The target is a putative PadR family transcriptional regulator from Actinomycetes. Its site spans helices, strands and loops, with many charged side chains.

Target sequence: MADQTWPGDWLRGPLVLAVMRILLDGPTYGYAIGTRLEEAGLGSIKGGTLYPLLSRLDASGLVVTQWEQGEGGPGRKYFELTPEGRADFAARSAQWCEFARLTTTFIGEAGS

The binder is an antibody Fv with a heavy chain (HC) and a light chain (LC), each numbered sequentially.

Starting design: VH: EVQLVESGGGLVQPGGSLRLSCAASGFTYTIDYVHWVRQAPGKGLEWVAAISRSRGTTYYADSVKGRFTISADTSKNTAYLQMNSLRAEDTAVYYCSRYIPDKNSLVWGQGTLVTVSS VL: DIQMTQSPSSLSASVGDRVTITCRASQDNVYSVAWYQQKPGKAPKLLIYSTDRLQSGVPSRFSGSRSGTDFTLTISSLQPEDFATYYCQQRDGLTYTFGQGTKVEIK

Predicted starting complex, target first:
């Protein structure tokens, strides 16, 4: 499989939607989110990008951090969409998909 | 490895009550999301109820709402399904299951049979 | 309410056959499904999660895919241990919806 590296400017907008899309599948932890993003072809997203994004979603009430307590050891935290987060994703993903469709069509006209 | 063991099934008359238990064992972490799923004889799977232990929220299928109550005892890592006003159509094998956060799927216990019959 | 409609409800097949089972979501907001195998008297066993990801220990002859609202489980070469009932499952928040099941029988 060829390595895919996208311009950082291209990911800025849709990365938050991709993270929320992964969380629609259910609560999960940051490592698993990173793995899912890489498998989706969005590249290797560093923790220095992913965790601040998750923190901002938490601060906005779109995601909550939950703890799974370990027996006698450290727990692990996982992230979950709130009802507000699911509603926000539905609205913003619809807008993004329409924007991407229009942009792709317009750009492709120039290349034909 | 987490194992889920259901208990409390049996024969009960219509209008009666039963309490099912789901104990987790062999776990490294406490279970947060617990589900009950049932299967009537010769029929498919029907989700019944869920609880988020950390958030204290409960969810029910319309077919059981108002009659069944899901709860959890955090000190025992055990969940319960209190079934009241039982009807013949509640006859089923009841499975306890745990949501696996990174797989959007369920790990299942062995099931316990509830029979509602005169 | 989201409904998951499986087809066929049953099928007969021989060892070595390619088997395809489809689960159709009633709404376009179903993004992924899990697939379970169940043998008589046993609890369901996870085969595929997140639409196309193979559960550990499940043979590679099982695969999953999506096209629009249609989700597909494929068994590329049916084996004797694969005669069972198969269910798809989707999640909407903490509520789950199962397909009605597809029984795969020996021809």
């Amino acid at each position: 499989m060829a390595d895919q590296t996208w311009p950082g400017d291209w990911l800025r907008g849709p990365l938050v939607l991709a993270v929320m899309r992964i969380l629609l599948d259910g609560p999960t932890y940051g490592y698993a989110i990173g793995t899912r993003l890489e498998e989706a072809g969005l590249g290797s997203i560093k923790g220095g990008t992913l965790y601040p994004l998750l923190s901002r979603l938490d601060a906005s009430g779109l995601v909550v951090t939950q703890w799974e307590q370990g027996e006698g050891g450290p727990g692990r935290k996982y992230f979950e969409l709130t009802p507000e987060g699911r509603a926000d994703f539905a609205a913003r993903s619809a807008q993004w998909c329409e924007f991407a469709r229009l942009t792709t069509t317009f750009i492709g006209e120039a290349g034909s | 490895e987490v194992q889920l063991v259901e208990s409390g099934g049996g024969l009960v008359q219509p209008g009666g009550s039963l309490r099912l238990s789901c104990a987790a064992s062999g776990f490294t972490y406490t279970i947060d999301y617990v589900h009950w799923v049932r299967q009537a004889p010769g029929k498919g799977l029907e989700w019944v109820a869920a609880i988020s232990r950390s958030r204290g929220t409960t969810y029910y299928a319309d077919s059981v709402k108002g009659r069944f109550t899901i709860s959890a005892d955090t000190s025992k890592n055990t969940a319960y399904l209190q079934m009241n006003s039982l009807r013949a159509e509640d006859t089923a094998v009841y499975y306890c299951s745990r949501y696996i956060p990174d797989k959007n799927s369920l790990v299942w216990g062995q099931g316990t049979l509830v029979t509602v019959s005169s | 309410d989201i409904q998951m409609t499986q087809s066929p409800s049953s099928l007969s097949a021989s060892v070595g056959d390619r088997v395809t089972i489809t689960c159709r979501a009633s709404q376009d907001n179903v993004y992924s499904v899990a697939w379970y195998q169940q043998k008589p008297g046993k609890a369901p066993k996870l085969l595929i999660y997140s639409t196309d990801r193979l559960q550990s220990g499940v043979p590679s002859r099982f695969s999953g895919s999506r096209s629009g609202t249609d989700f597909t489980l494929t068994i590329s070469s049916l084996q004797p241990e694969d005669f069972a009932t198969y269910y798809c499952q989707q999640r909407d928040g903490l509520t789950y919806t199962f397909g009605q099941g597809t029984k795969v029988e020996i021809k």

All structures and binding effects here are computed, not measured.

## Step 1: HC N104->F

HC N104, in CDR-H3, touches target D25 and hydrogen-bonds to its backbone. The HC N104->F variant is likely to bind far more avidly than the start, and becomes the working design.

The ring meets target D25, G26 and T28, while HC P101 gains a backbone hydrogen bond to target T28. Removing asparagine may let the loop settle, so the ring itself need not be responsible.

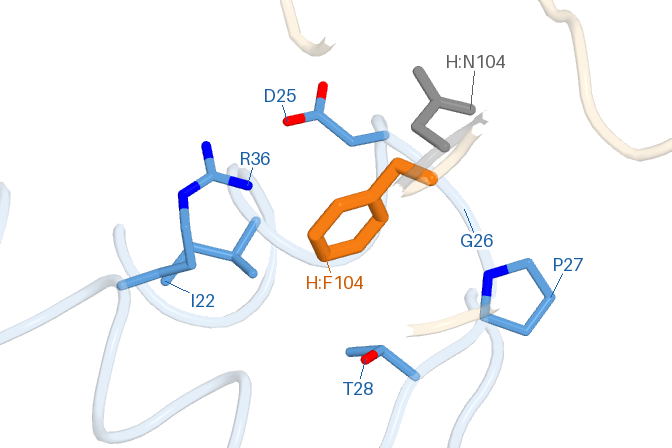
HC N104->F near target D25, G26 and T28, with the old side chain gray, the new one orange and target residues blue. The close-ups each come from a single predicted structure, whose polar contacts are dashed; a bond that most other predictions lack is treated as absent in the text.

## Step 2: HC Y29->N and T30->K

In CDR-H1, HC Y29 rests against target E68, and HC T30 against target Q69. In the prediction, this pair seems to help binding, and both mutations are kept.

HC N29 hydrogen-bonds to target E68. HC K30 pairs backbones with target Q69 and forms a salt bridge with target E71. Polar and positive groups plausibly suit this acidic loop, though neither mutation can be credited alone.

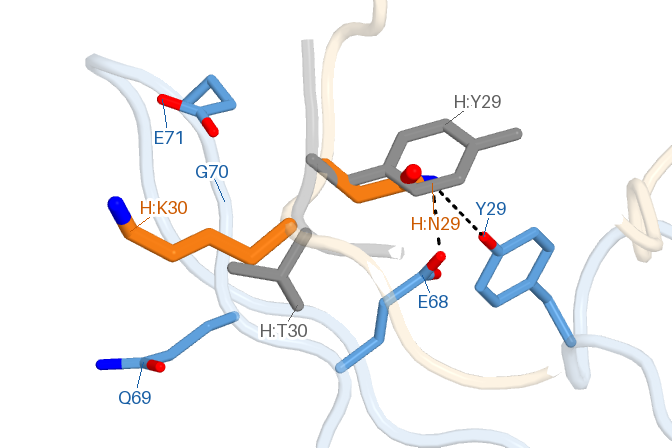
HC Y29->N and T30->K beside target E68, Q69 and E71.

## Step 3: HC Y99->L

HC Y99, in CDR-H3, lies against target G26 and P27 and hydrogen-bonds to the latter's backbone. Here's the takeaway for leucine: predicted binding deteriorates sharply, so tyrosine stays.

Leucine reaches only target P27, suggesting that this loop needs the broad ring, its hydroxyl or both.

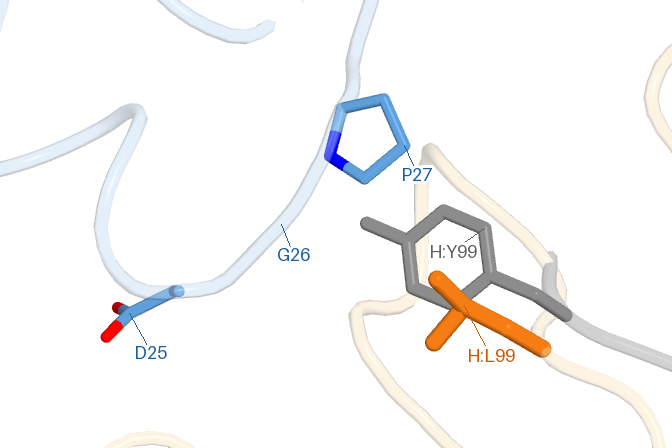
HC Y99->L against target G26 and P27.

## Step 4: LC Y49->W

The framework residue LC Y49 makes no stable contact with the target. Changing it to tryptophan increases predicted affinity, and the mutation joins the working design.

The larger ring leans on target R36, and neighboring LC S50 gains a hydrogen bond to target R21. A favorable aromatic contact with arginine may explain the gain.

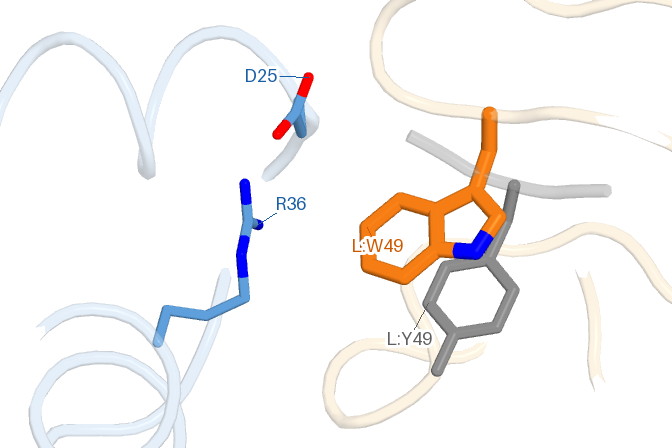
LC Y49->W near target D25 and R36.

## Step 5: LC S50->T and D92->V

LC S50, in CDR-L2, hydrogen-bonds to target R21, D25 and R36, while LC D92, in CDR-L3, grazes target R86. The variant is likely to bind far less avidly than the working design and is dropped.

Threonine touches target D25 without those bonds, valine still grazes target R86, and LC W49 loses target R36. The disrupted polar network is a plausible cause, though valine may contribute.

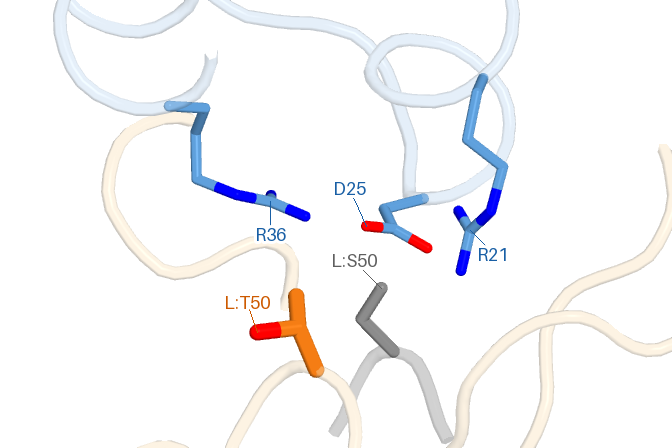
LC S50->T among target R21, D25 and R36.

## Step 6: HC D102->S and F104->Y

HC D102 touches target Y29 and hydrogen-bonds to target Y31. HC F104 now contacts target I22, D25, T28 and R36. Together, the mutations seem to hurt modelled binding badly, and neither is kept.

The variant has no reliable placement on the target, so contacts cannot explain the loss.

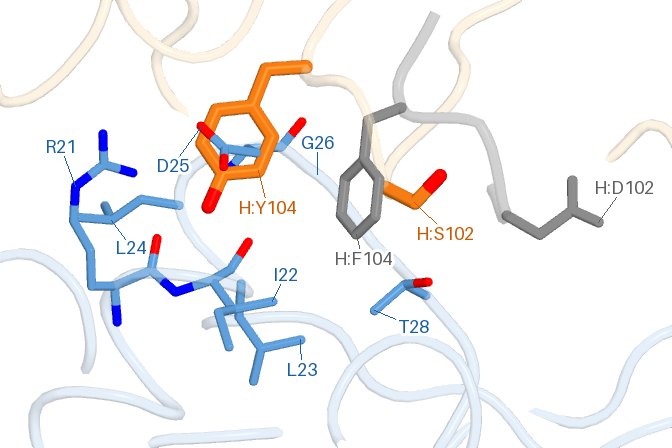
HC D102->S and F104->Y overlaid on the working design's pose, near target I22, D25 and T28.

## Step 7: LC S32->M

LC S32, in CDR-L1, hydrogen-bonds to target D25. The takeaway for methionine is that predicted binding deteriorates greatly, so serine stays.

The modelled complex is uncertain, but a long nonpolar side chain may fit poorly where a small hydroxyl meets a carboxylate.

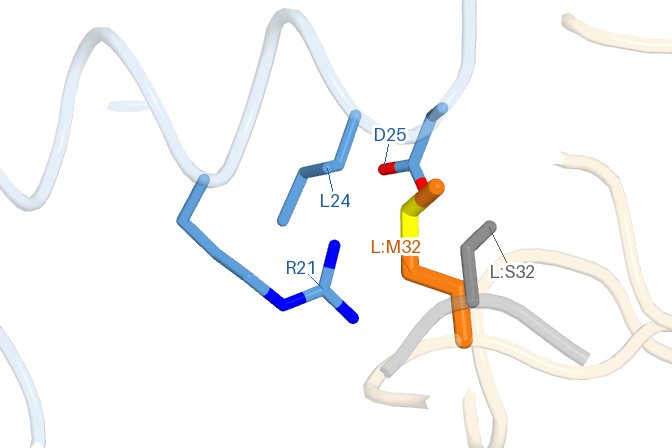
LC S32->M overlaid on the working design's pose, near target R21, L24 and D25.

## Step 8: HC I31->H and P101->E

HC I31, in CDR-H1, has no lasting target contact. HC P101 touches target Y29 and makes a backbone hydrogen bond to target T28. The double change greatly decreases predicted affinity and is discarded.

No dependable pose emerges. Losing proline might loosen CDR-H3, but the two effects cannot be separated.

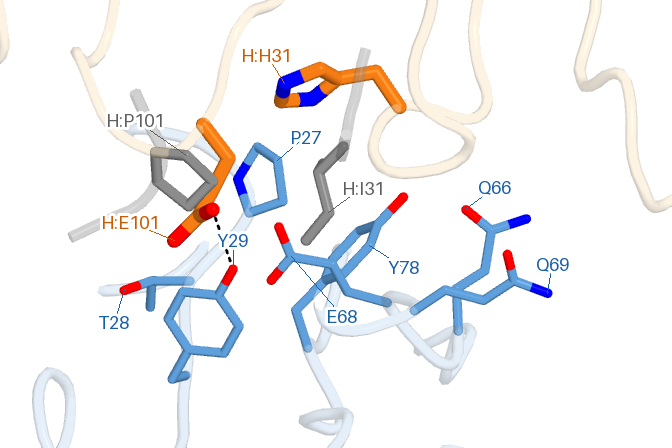
HC I31->H and P101->E with target T28, Y29 and E68.

## Step 9: LC S32->D

Aspartate now replaces LC S32, the serine bonded to target D25. This variant is likely to bind far less avidly, leaving the working design unchanged.

Aspartate forms a salt bridge with target R21 but sits near negative target D25, and CDR-H1 loses contacts with target E68, Q69 and E71. Repulsion probably outweighs the new bridge. Both replacements tried here suggest a need for a small, neutral hydrogen-bond donor.

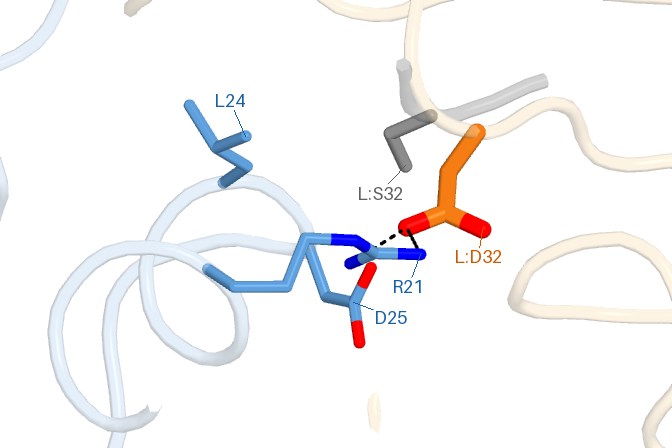
LC S32->D near target R21 and D25.

## Step 10: HC F104->I

HC F104 sits against target I22, D25, T28 and R36. Swapping in isoleucine seems not to matter for predicted binding, and phenylalanine is retained.

Isoleucine touches only target D25, which suggests that the ring's wider contacts add little.

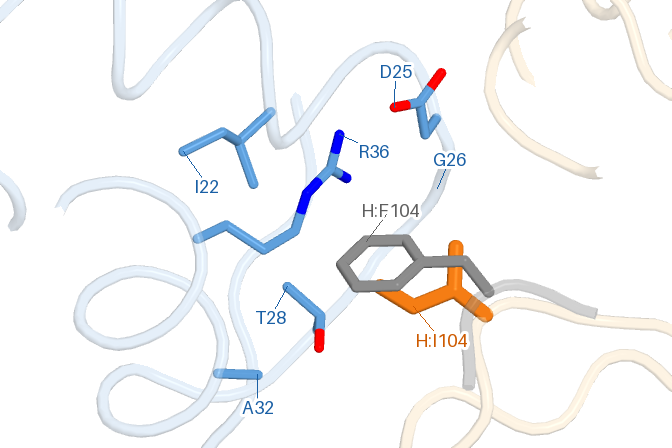
HC F104->I near target I22, D25, T28 and R36.

## Step 11: HC Y33->G and LC S50->D

HC Y33, in CDR-H1, touches target P27 and hydrogen-bonds to target Y78 and E80. LC S50 bonds to target R21, D25 and R36. Here's the takeaway: computed binding deteriorates severely, and the pair is rejected.

The variant cannot be placed with confidence. Glycine removes a well-connected ring, and aspartate may repel target D25; either could be responsible.

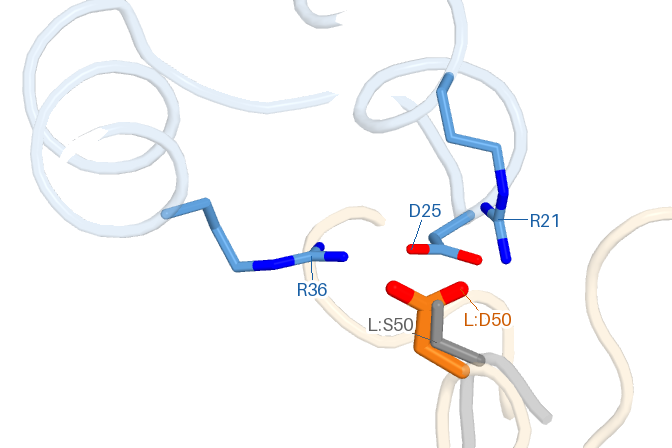
LC S50->D overlaid on the working design's pose, near target R21, D25 and R36.

## Step 12: LC R91->K

LC R91, in CDR-L3, only brushes target L24 and D25. The change to lysine leaves predicted affinity about the same and is not adopted.

Lysine hydrogen-bonds to the backbone of target D25, while LC S50 loses its bond to target R21. With the charge preserved, these shifts may cancel.

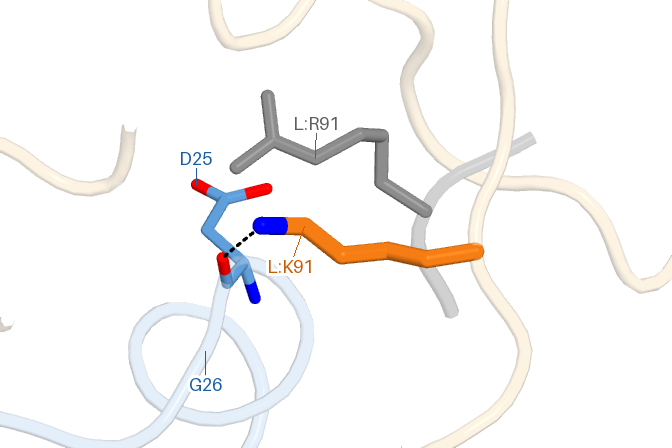
LC R91->K beside target D25 and G26.

## Step 13: HC N29->Q and LC Y31->R

HC N29 touches target E68. LC Y31, in CDR-L1, nestles against target R21, L24 and F89, with a backbone hydrogen bond to that arginine. The variant is likely to bind far less avidly and is set aside.

Its pose is unresolved. A positive charge may suit this partly hydrophobic patch beside target R21 poorly, although glutamine could also contribute.

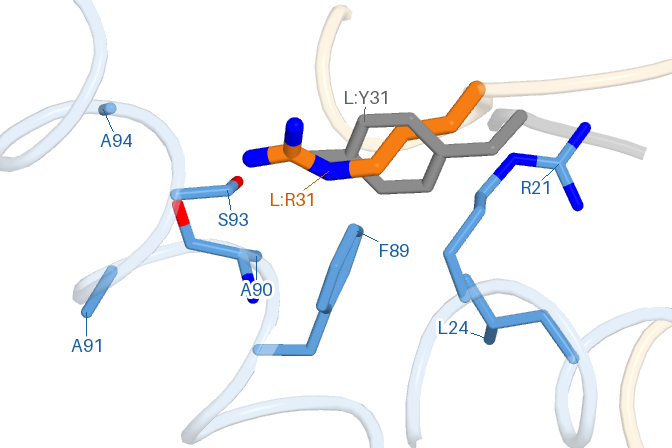
LC Y31->R overlaid on the working design's pose, near target R21, L24 and F89.

## Step 14: HC F104->G

Glycine removes the HC F104 side chain that meets target I22, D25, T28 and R36. This seems to make little difference to modelled binding, and the working design keeps phenylalanine.

Glycine holds no steady contact, so packing does not explain the result. The gain in step 1 may owe more to losing asparagine than to adding a ring.

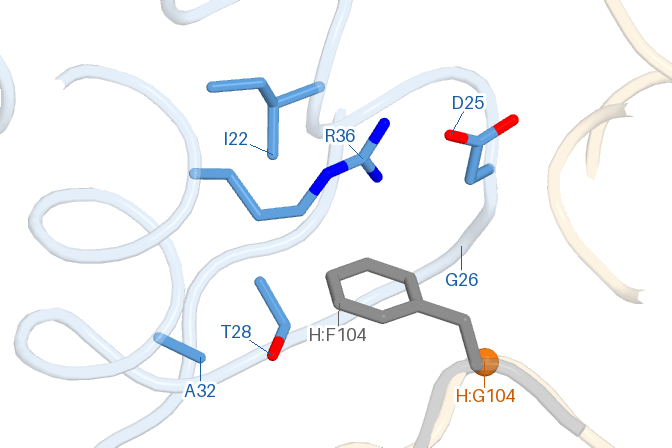
HC F104->G near target I22, D25, T28 and R36.

## Step 15: LC S50->F and R53->V

In CDR-L2, LC S50 bonds to target R21, D25 and R36. LC R53 forms a salt bridge with target E39 and touches the like-charged target R36. The takeaway for this pair is that predicted binding deteriorates steeply, so it is dropped.

Phenylalanine contacts target D25 and R36 without hydrogen bonds, valine makes no stable contact, and HC K30 loses target Q69 and E71. The lost polar interactions probably outweigh any relief from repulsion.

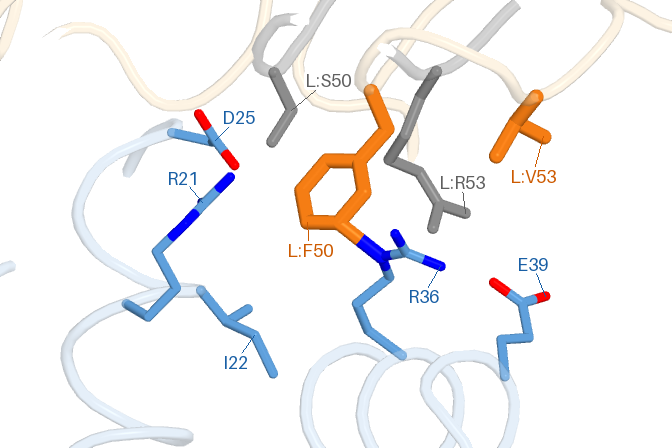
LC S50->F and R53->V near target D25, R36 and E39.

## Step 16: HC I31->A and LC D92->P

HC I31 has no steady partner, and LC D92 only skims target R86. Together, these changes strongly decrease expected affinity, and neither is carried forward.

Alanine grazes target E68, and proline makes no lasting contact. Despite some new packing elsewhere, CDR-H1 loses contacts with target E68, Q69 and E71. Either mutation may act indirectly by altering loop shape.

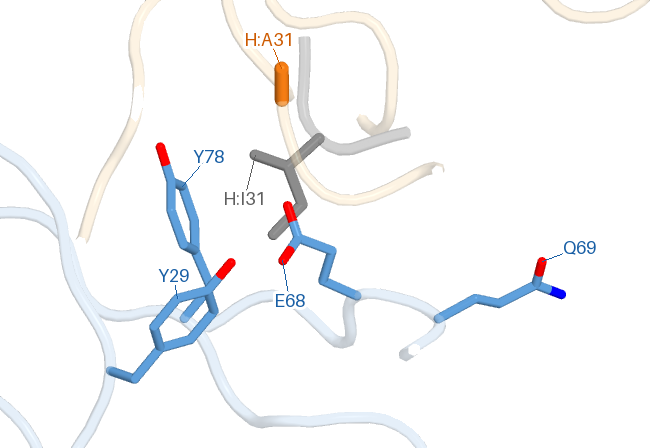
HC I31->A near target E68, Q69 and Y78.

## What the predictions favor

The best design carries HC Y29->N, T30->K and N104->F with LC Y49->W, and is predicted to bind far better than the start.

Final design: VH: EVQLVESGGGLVQPGGSLRLSCAASGFTNKIDYVHWVRQAPGKGLEWVAAISRSRGTTYYADSVKGRFTISADTSKNTAYLQMNSLRAEDTAVYYCSRYIPDKFSLVWGQGTLVTVSS VL: DIQMTQSPSSLSASVGDRVTITCRASQDNVYSVAWYQQKPGKAPKLLIWSTDRLQSGVPSRFSGSRSGTDFTLTISSLQPEDFATYYCQQRDGLTYTFGQGTKVEIK

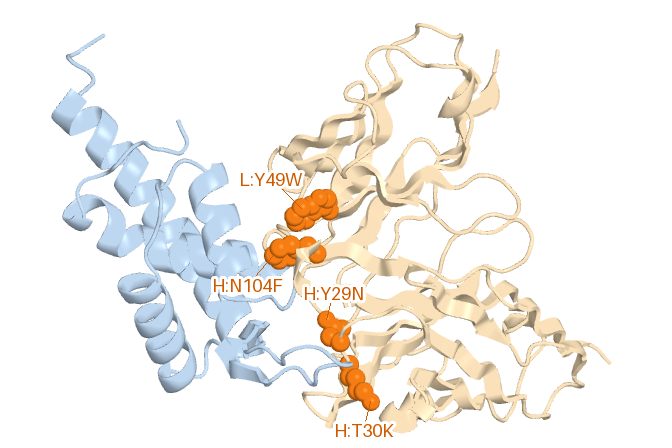
The final complex, with the target pale blue, the binder pale orange and the mutated side chains as orange spheres.

On the heavy chain, the predictions favor tyrosine at HC 99 against target G26 and P27, and the polar and positive pair HC N29 and K30 along the acidic loop from target E68 to E71. HC Y33 and R55 hold target E80, while HC P101 and D102 cover target T28, Y29 and Y31, though their individual worth is untested. HC 104 accepts phenylalanine, isoleucine or glycine, with asparagine less favorable.

On the light chain, they favor tryptophan at LC 49 against target R36, and a small, neutral hydroxyl facing target D25 at LC 32 and probably LC 50. The aromatic LC Y31 and positive LC R53 also look worth keeping, on the evidence of paired mutations.

The predictions disfavor bulk or negative charge at the serines facing target D25, and trading hydrogen bonds for packing alone. They also suggest caution at HC 31 and LC 92: these make little contact, yet every pair that changes either fares much worse.